# Shaping a minibinder against Mms2

The target is the fungal ubiquitin-conjugating (E2) family protein Mms2: MASRKNFRLLDELEDGEKGKGDMSYSYGLADSDDVMMVNWSGTILGPHNTVFQNRIYTVKIVCGMDYPNVAPIVSFVTQINLPGVDPSTGSIDTRKFPVLNAWQPDKMIRSVLKDLRSAMAHEGSINRNLHQPPEGLVYDIEEEERE

The starting minibinder has 69 residues: SKEEYEIVTYTAEFKDKNGNKHTLTIKFERPKNPEEISEESIEEELEFVGRLMRILIRKFLRELEEAEQ

Predicted starting complex, target first:
């Protein structure tokens, strides 16, 4: 398959590399050898004054060949109890997150991360008893579907 | 299929702050069919690869310095 020349993803890669200032989230390629820039990794700092505070959450972001015309596929790697996220797999119900639910091509990876963090800030502040998994646990990779 | 594409290899040499040389290689798949290739597509490829190389070199050098700290 011919390599793609997605200049939007180059812009986002450079933006992620320069991402200083507000360190509430960051993002970059999961593997520097990924010339197609398909697999991304993002991190989100748990919002202050929530059940998520002082925790770092990693998310997997997959930008397919039609990105940004089609939304990226996003899932949590770090275990989290958050409405809209499957507590056993980290899969995201896109209907619960406005950016993914109503995706438009002018949205970016940072738009997704910001939207996820906003949901954490809202849900984590209104329910201080929302039980969380032990800090730092990650979801298992499901391999049974590889047959 | 591989017969539809050729691999074009781009290599850059650069030095770190200690003067040590490093190389970065990017393998880019280009269509073999000359009708799918134009001067504009080659210029875009060169621009894309060039920008990608600069970003990756900067990242590598920063990470190298952090590892030395």
């Amino acid at each position: 398959m011919a390599s793609r020349k997605n200049f939007r993803l180059l812009d986002e890669l450079e933006d992620g590399e320069k991402g200083k200032g507000d360190m509430s989230y960051s993002y970059g390629l999961a593997d520097s050898d990924d010339v197609m820039m398909v697999n991304w990794s993002g991190t989100i700092l748990g919002p202050h004054n929530t059940v998520f505070q002082n925790r770092i959450y990693t998310v997997k972001i997959v930008c397919g060949m039609d990105y940004p015309n089609v939304a990226p596929i996003v899932s949590f790697v770090t275990q989290i109890n958050l409405p809209g996220v499957d507590p056993s797999t980290g899969s995201i119900d896109t209907r619960k997150f406005p950016v993914l639910n109503a995706w438009q091509p002018d949205k970016m990876i940072r738009s997704v991360l910001k939207d996820l963090r906003s949901a954490m800030a809202h849900e984590g502040s209104i329910n201080r008893n929302l039980h969380q998994p032990p800090e730092g646990l990650v979801y298992d990779i499901e391999e049974e579907e590889r047959e | 299929s591989k017969e539809e594409y050729e691999i074009v290899t781009y290599t850059a040499e650069f030095k770190d702050k200690n003067g040590n040389k490093h190389t970065l290689t990017i393998k880019f798949e280009r269509p073999k069919n000359p009708e799918e290739i134009s001067e504009e597509s080659i210029e875009e490829e060169l621009e894309f690869v060039g920008r990608l190389m600069r970003i990756l070199i900067r990242k590598f050098l920063r990470e190298l310095e952090e590892a030395e700290q």

The site has a helical face and a rim of loops. The target's first helix presents hydrophobic F7, L10 and L13 beside acidic D11, E14 and E17. Nearby lie its N-terminal segment, M1 to N6, and a loop carrying S32, V35 and M37. The starting binder lays its own helix along the target's and meets the N-terminal segment with its β-strands.

All structures and effects on binding described here are computed by a structure prediction model, not measured. Each design makes one change to the current lead, the best binder so far.

## The β-strands

L24M, in the binder's second strand, leaves predicted binding about the same. Neither leucine nor methionine makes steady contact with the target here, so the exchange of one hydrophobic side chain for another probably has little to act on. L24 stays.

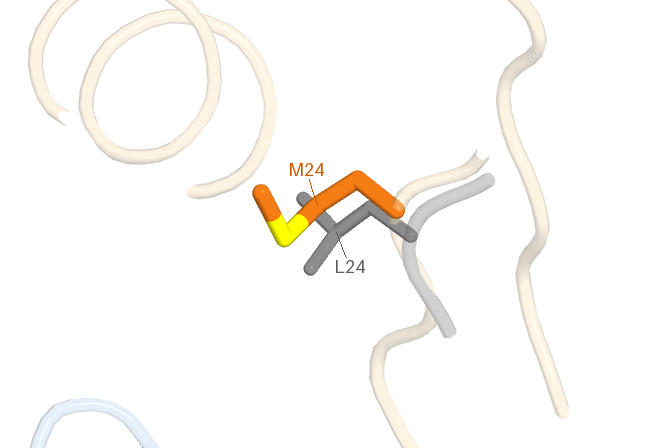
Binder change L24M, with the old side chain gray and the new one orange; target residues, blue in other close-ups, are too distant to be drawn. Here and below, any dashes link polar atoms that lie close in one sampled model; the text goes by what most predictions agree on, which may be fewer bonds.

Y5K, in the first strand, has no appreciable effect on predicted binding. The tyrosine rests against target M1 and A2, whereas lysine reaches only M1. Elsewhere, binder S41 gains a hydrogen bond to target K5, and binder L52 meets target V35. The aromatic ring seems dispensable, but replacing it brings no advantage, so Y5 remains.

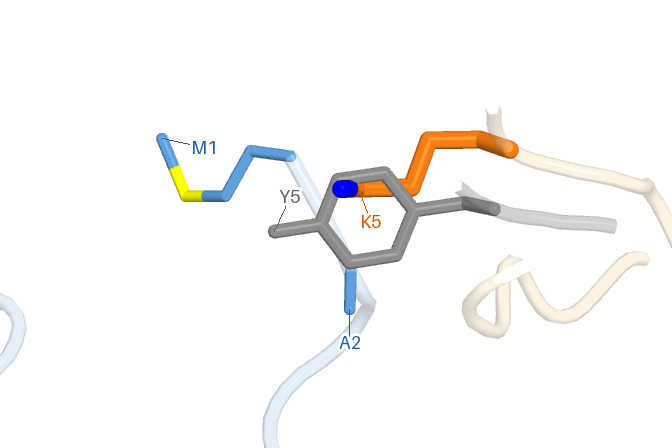
Binder change Y5K beside target M1 and A2.

With K27R, in the second strand, predicted binding is essentially unchanged. Lysine only grazes target V35, and arginine only grazes target S3 and V35. Both offer a positive charge that finds no partner, and the starting sequence is still the current lead.

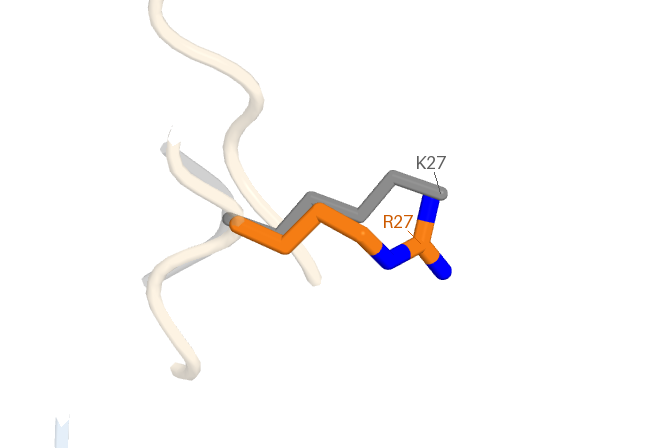
Binder change K27R, with no target residue near enough to be drawn.

F28I, one position along, is predicted to destabilize the complex. Phenylalanine lies against target S3 and K5, but the shorter, β-branched isoleucine hardly reaches these or V35. Binder E45 gains contact with target K5, while binder S41 loses its backbone hydrogen bond to that residue. Binder E29 also loses its contact with target A2 and its backbone pairing with target S3, suggesting that reach at position 28 helps seat the neighbouring backbone. The change is dropped.

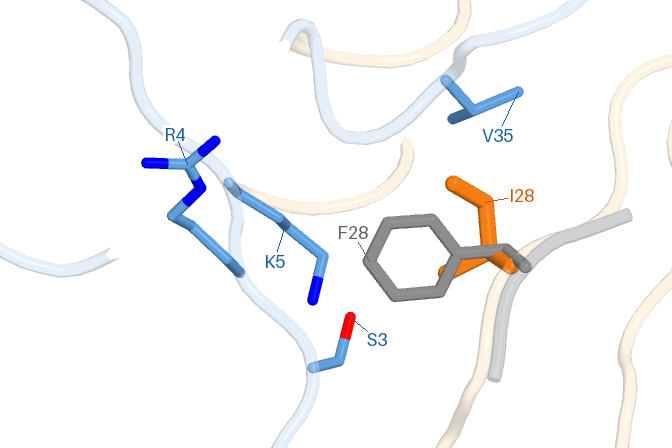
Binder change F28I with target S3, R4, K5 and V35.

F28M, at the same position, makes predicted binding stronger. Methionine preserves the contacts with target S3 and K5 and adds V35. Its long, flexible chain plausibly fits between the N-terminal segment and the loop better than a rigid ring or a short branch. Binder E44, E45 and L52 gain contacts with target F7, K5 and V35, respectively, although target K5 loses its salt bridge to binder E44 and its hydrogen bond to binder S41. This design becomes the current lead.

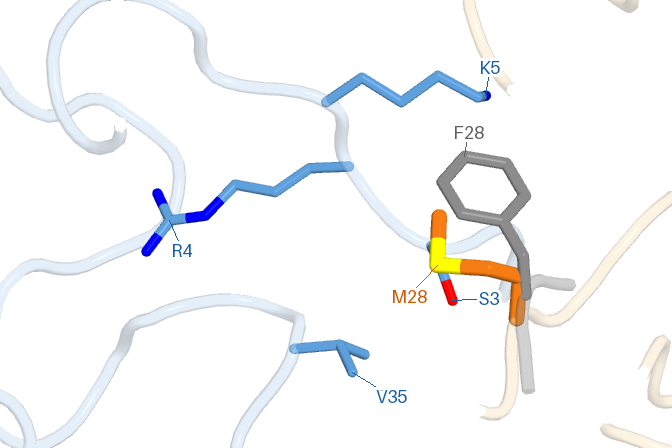
Binder change F28M with target S3, R4, K5 and V35.

## Along the binder helix

E45K, early in the helix, makes predicted binding much weaker. The glutamate sits against target K5; with lysine in its place, the model cannot position the binder reliably. Repulsion between the two lysines is a reasonable inference, though there is no trustworthy structure to confirm it. E45 is retained.

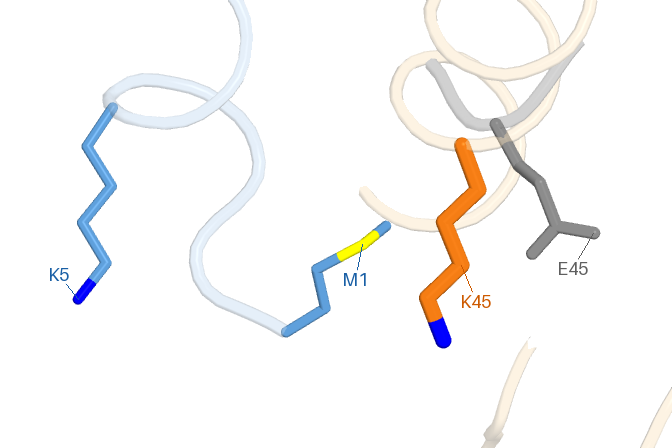
Binder change E45K near target M1 and K5.

Toward the other end of the helix, R62Q is predicted to destabilize the complex. Arginine forms a salt bridge with target E17, which the shorter, neutral glutamine merely brushes. Binder R58 picks up a bridge to that glutamate, apparently without making up the loss. The current lead keeps R62.

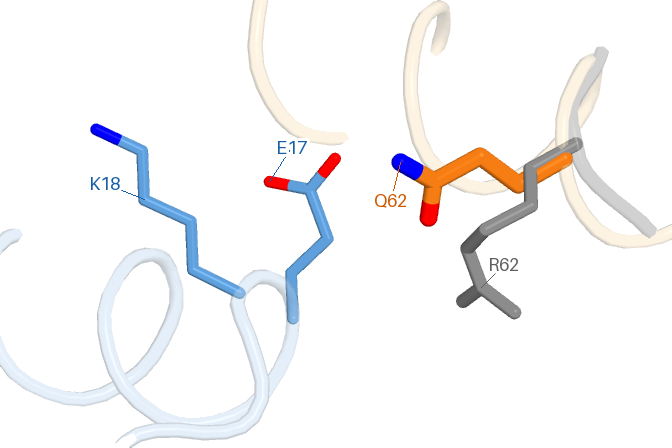
Binder change R62Q near target E17 and K18.

I55V, in mid-helix, is predicted to stabilize the complex. Isoleucine contacts target L10, L13 and E14, while valine, one carbon smaller, contacts L13, E14 and E17. Farther away, binder K27 gains a backbone pairing with target S3, binder E44 recovers its bridge to target K5, and binder F48 reaches target R4. Binder Y5 lets go of target M1 and A2, and binder M28 of target S3. Such scattered effects suggest that the smaller side chain lets the whole binder settle differently. V55 joins M28 in the current lead.

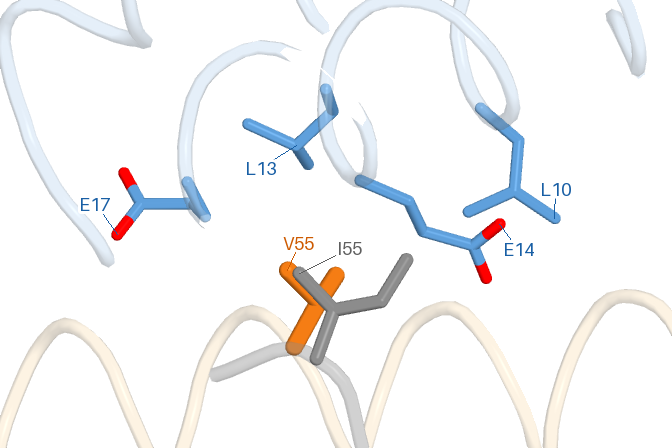
Binder change I55V facing target L10, L13, E14 and E17.

Predicted binding with the adjacent change L56V is weaker. Leucine extends to target S32 and V35, but valine scarcely meets S32. Binder K59 also loses its salt bridge to target E17 and its contact with target L29. Valine suits position 55, yet here it appears too short to span the gap to the loop, so L56 stays.

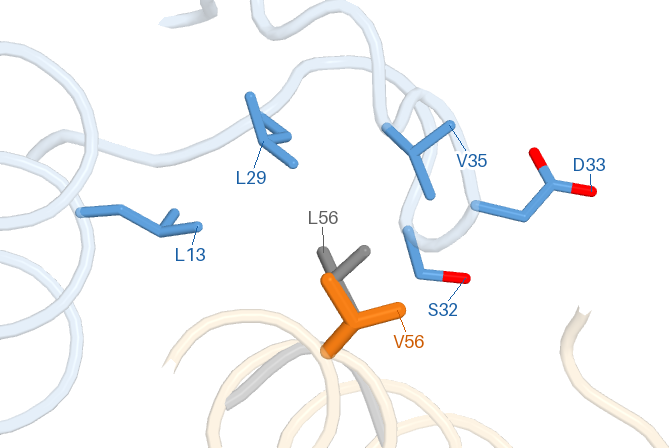
Binder change L56V with target L13, L29, S32, D33 and V35.

R51K, a turn before position 55, is predicted to destabilize the complex severely. Arginine lies against target L10 and bridges to both D11 and E14. Lysine keeps only the L10 contact. The backbone pairing of binder K27 with target S3 also disappears, as do the contacts of binder F48 with target N6 and binder V55 with target E17. Charge alone seems insufficient: arginine's broad guanidinium group can engage two carboxylates more readily than lysine's single amino group. R51 is kept.

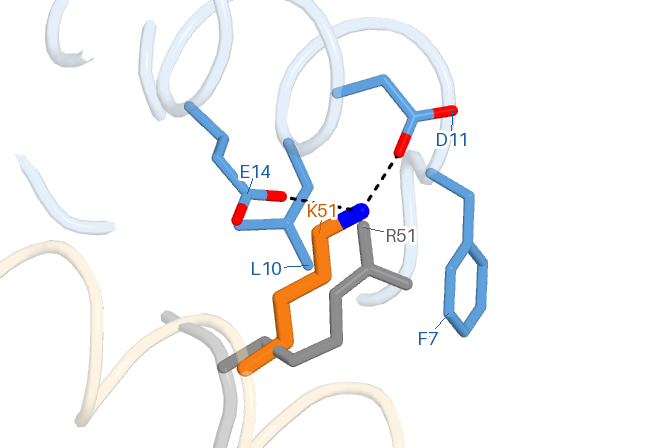
Binder change R51K facing target F7, L10, D11 and E14.

## The strand edge and the acidic patch

K27A, back in the second strand, makes little difference to predicted binding. Alanine gives up the lysine's contact with target M1 but preserves the hydrogen bond with target S3, which joins backbone to backbone and needs no long side chain. The current lead is unchanged.

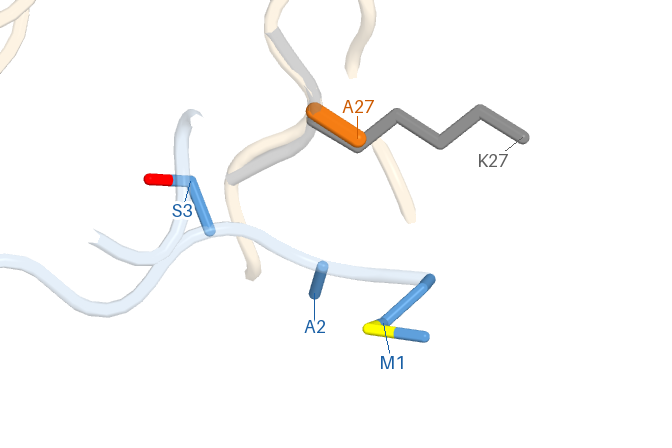
Binder change K27A beside target M1, A2 and S3.

With K27P, predicted binding is stronger. Proline has no amide hydrogen to donate, and the backbone pairing at this position disappears, along with the contact to target M1. The ring instead rests on target S3, which now hydrogen-bonds to the backbone of binder E29. Binder R54 and R58 gain salt bridges to target E17, while binder F48, V55 and K59 lose contacts with target R4, E14 and E17, respectively. Since arginine and alanine have little effect here, proline's ring and restricted backbone may be what matters. P27 is carried forward.

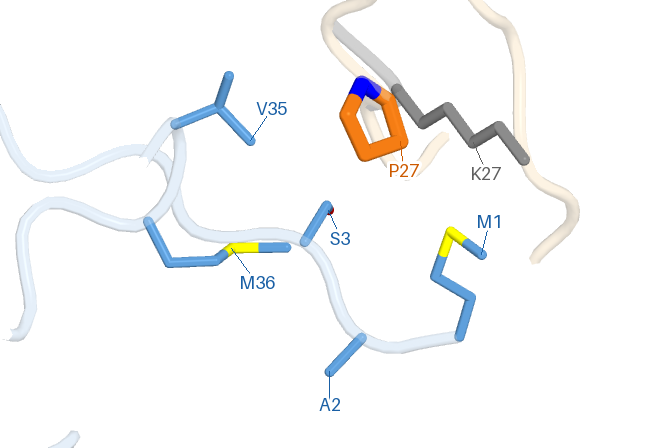
Binder change K27P with target M1, A2, S3, V35 and M36.

R51N, in the helix, gives far weaker predicted binding. Like lysine, asparagine touches target L10 without bridging to D11 or E14; it is both short and uncharged. Binder R54 switches from target E17 to E14, and binder P27 and E29 lose their hold on target S3. New contacts with target A2 and E17 evidently do not compensate, and the change is discarded.

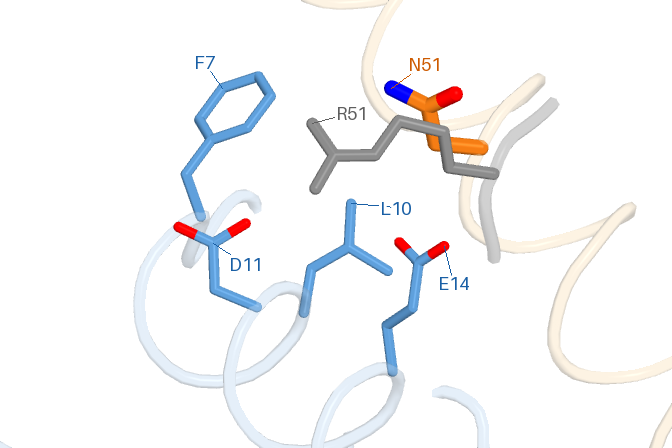
Binder change R51N facing target F7, L10, D11 and E14.

E29D, in the second strand, is predicted neither to stabilize nor to destabilize the complex appreciably. The backbone hydrogen bond to target S3 gives way to glancing contact with A2 and S3, while binder I7 gains contact with target A2. The position seems to tolerate shortening when its negative charge is preserved. E29 remains in the current lead.

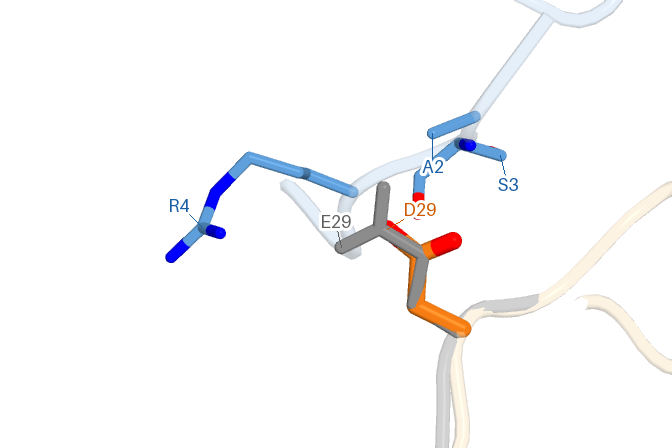
Binder change E29D beside target A2, S3 and R4.

E29R reverses that charge, and predicted binding is much weaker. The glutamate design has a backbone hydrogen bond to target S3, but the arginine design yields no dependable arrangement, so contacts cannot explain the result. One possibility is repulsion from target R4 and K5, which would fit the tolerance for aspartate. The change is not adopted.

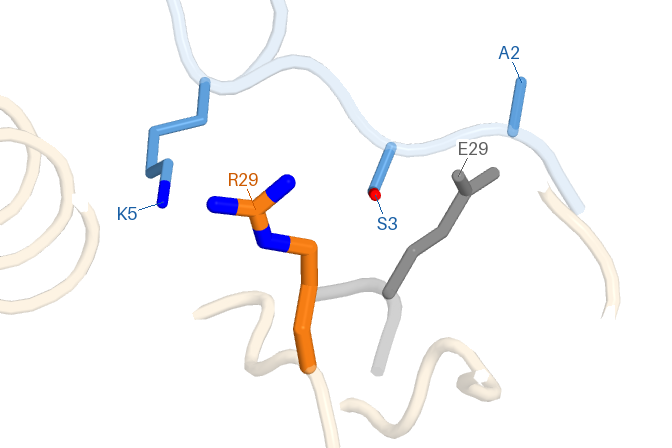
Binder change E29R, laid onto the earlier design's pose, with target A2, S3 and K5.

R51Y, in the helix, is predicted to destabilize the complex greatly. Where arginine contacts target L10, D11 and E14, tyrosine leaves the binder's placement uncertain. A neutral aromatic ring cannot form salt bridges, so this result, like those for lysine and asparagine, points to arginine's pairing with both acids. R51 stays.

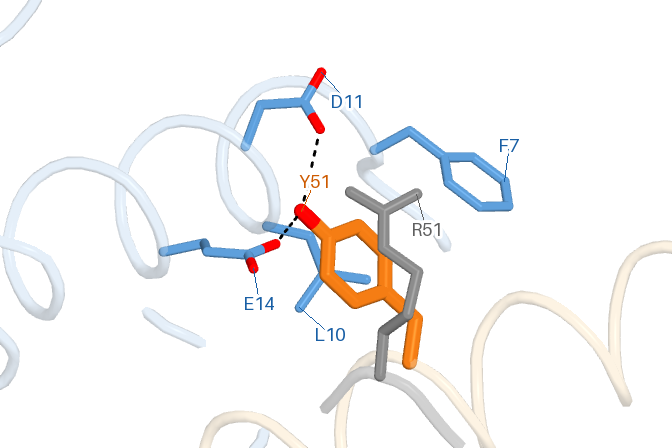
Binder change R51Y with target F7, L10, D11 and E14.

## The interface as a whole

The best design is F28M/I55V/K27P, whose predicted binding is far stronger than that of the start: SKEEYEIVTYTAEFKDKNGNKHTLTIPMERPKNPEEISEESIEEELEFVGRLMRVLIRKFLRELEEAEQ

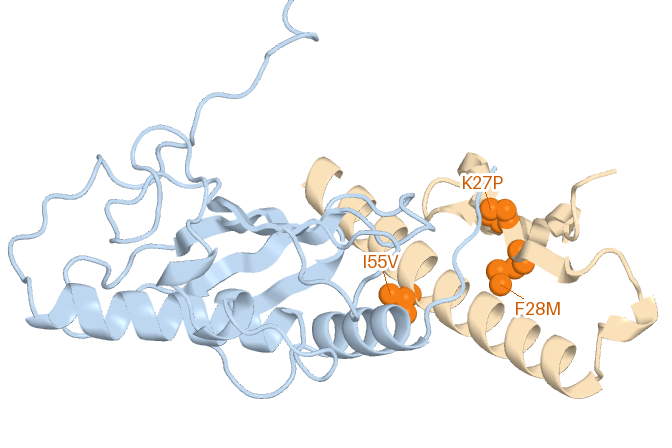
The final complex, with the target pale blue, the binder pale orange and the side chains that differ from the start as orange spheres.

In this confidently modelled interface, the binder helix carries most of the contact. Binder F48 lies among target K5, N6, F7, L10 and M37, binder L52 covers target L10 and M37, and binder E44 bridges to target K5. Binder R54 and R58 pair with target E17. These roles rest on the structure alone, since none of these binder positions is varied.

Facing the target's acidic helix, the predictions favor arginine at binder position 51 and prefer it to glutamine at 62, although R62 has no steady contact in the final model. They favor hydrophobic side chains sized to each gap: compact valine at 55, longer leucine at 56 and flexible methionine at 28. Near the target's basic N-terminal segment, they favor proline at binder position 27 and acidic residues at 29 and 45. The changes to avoid are positive charge at 29 or 45, shorter β-branched side chains at 28 or 56, and replacement of R51, even by lysine.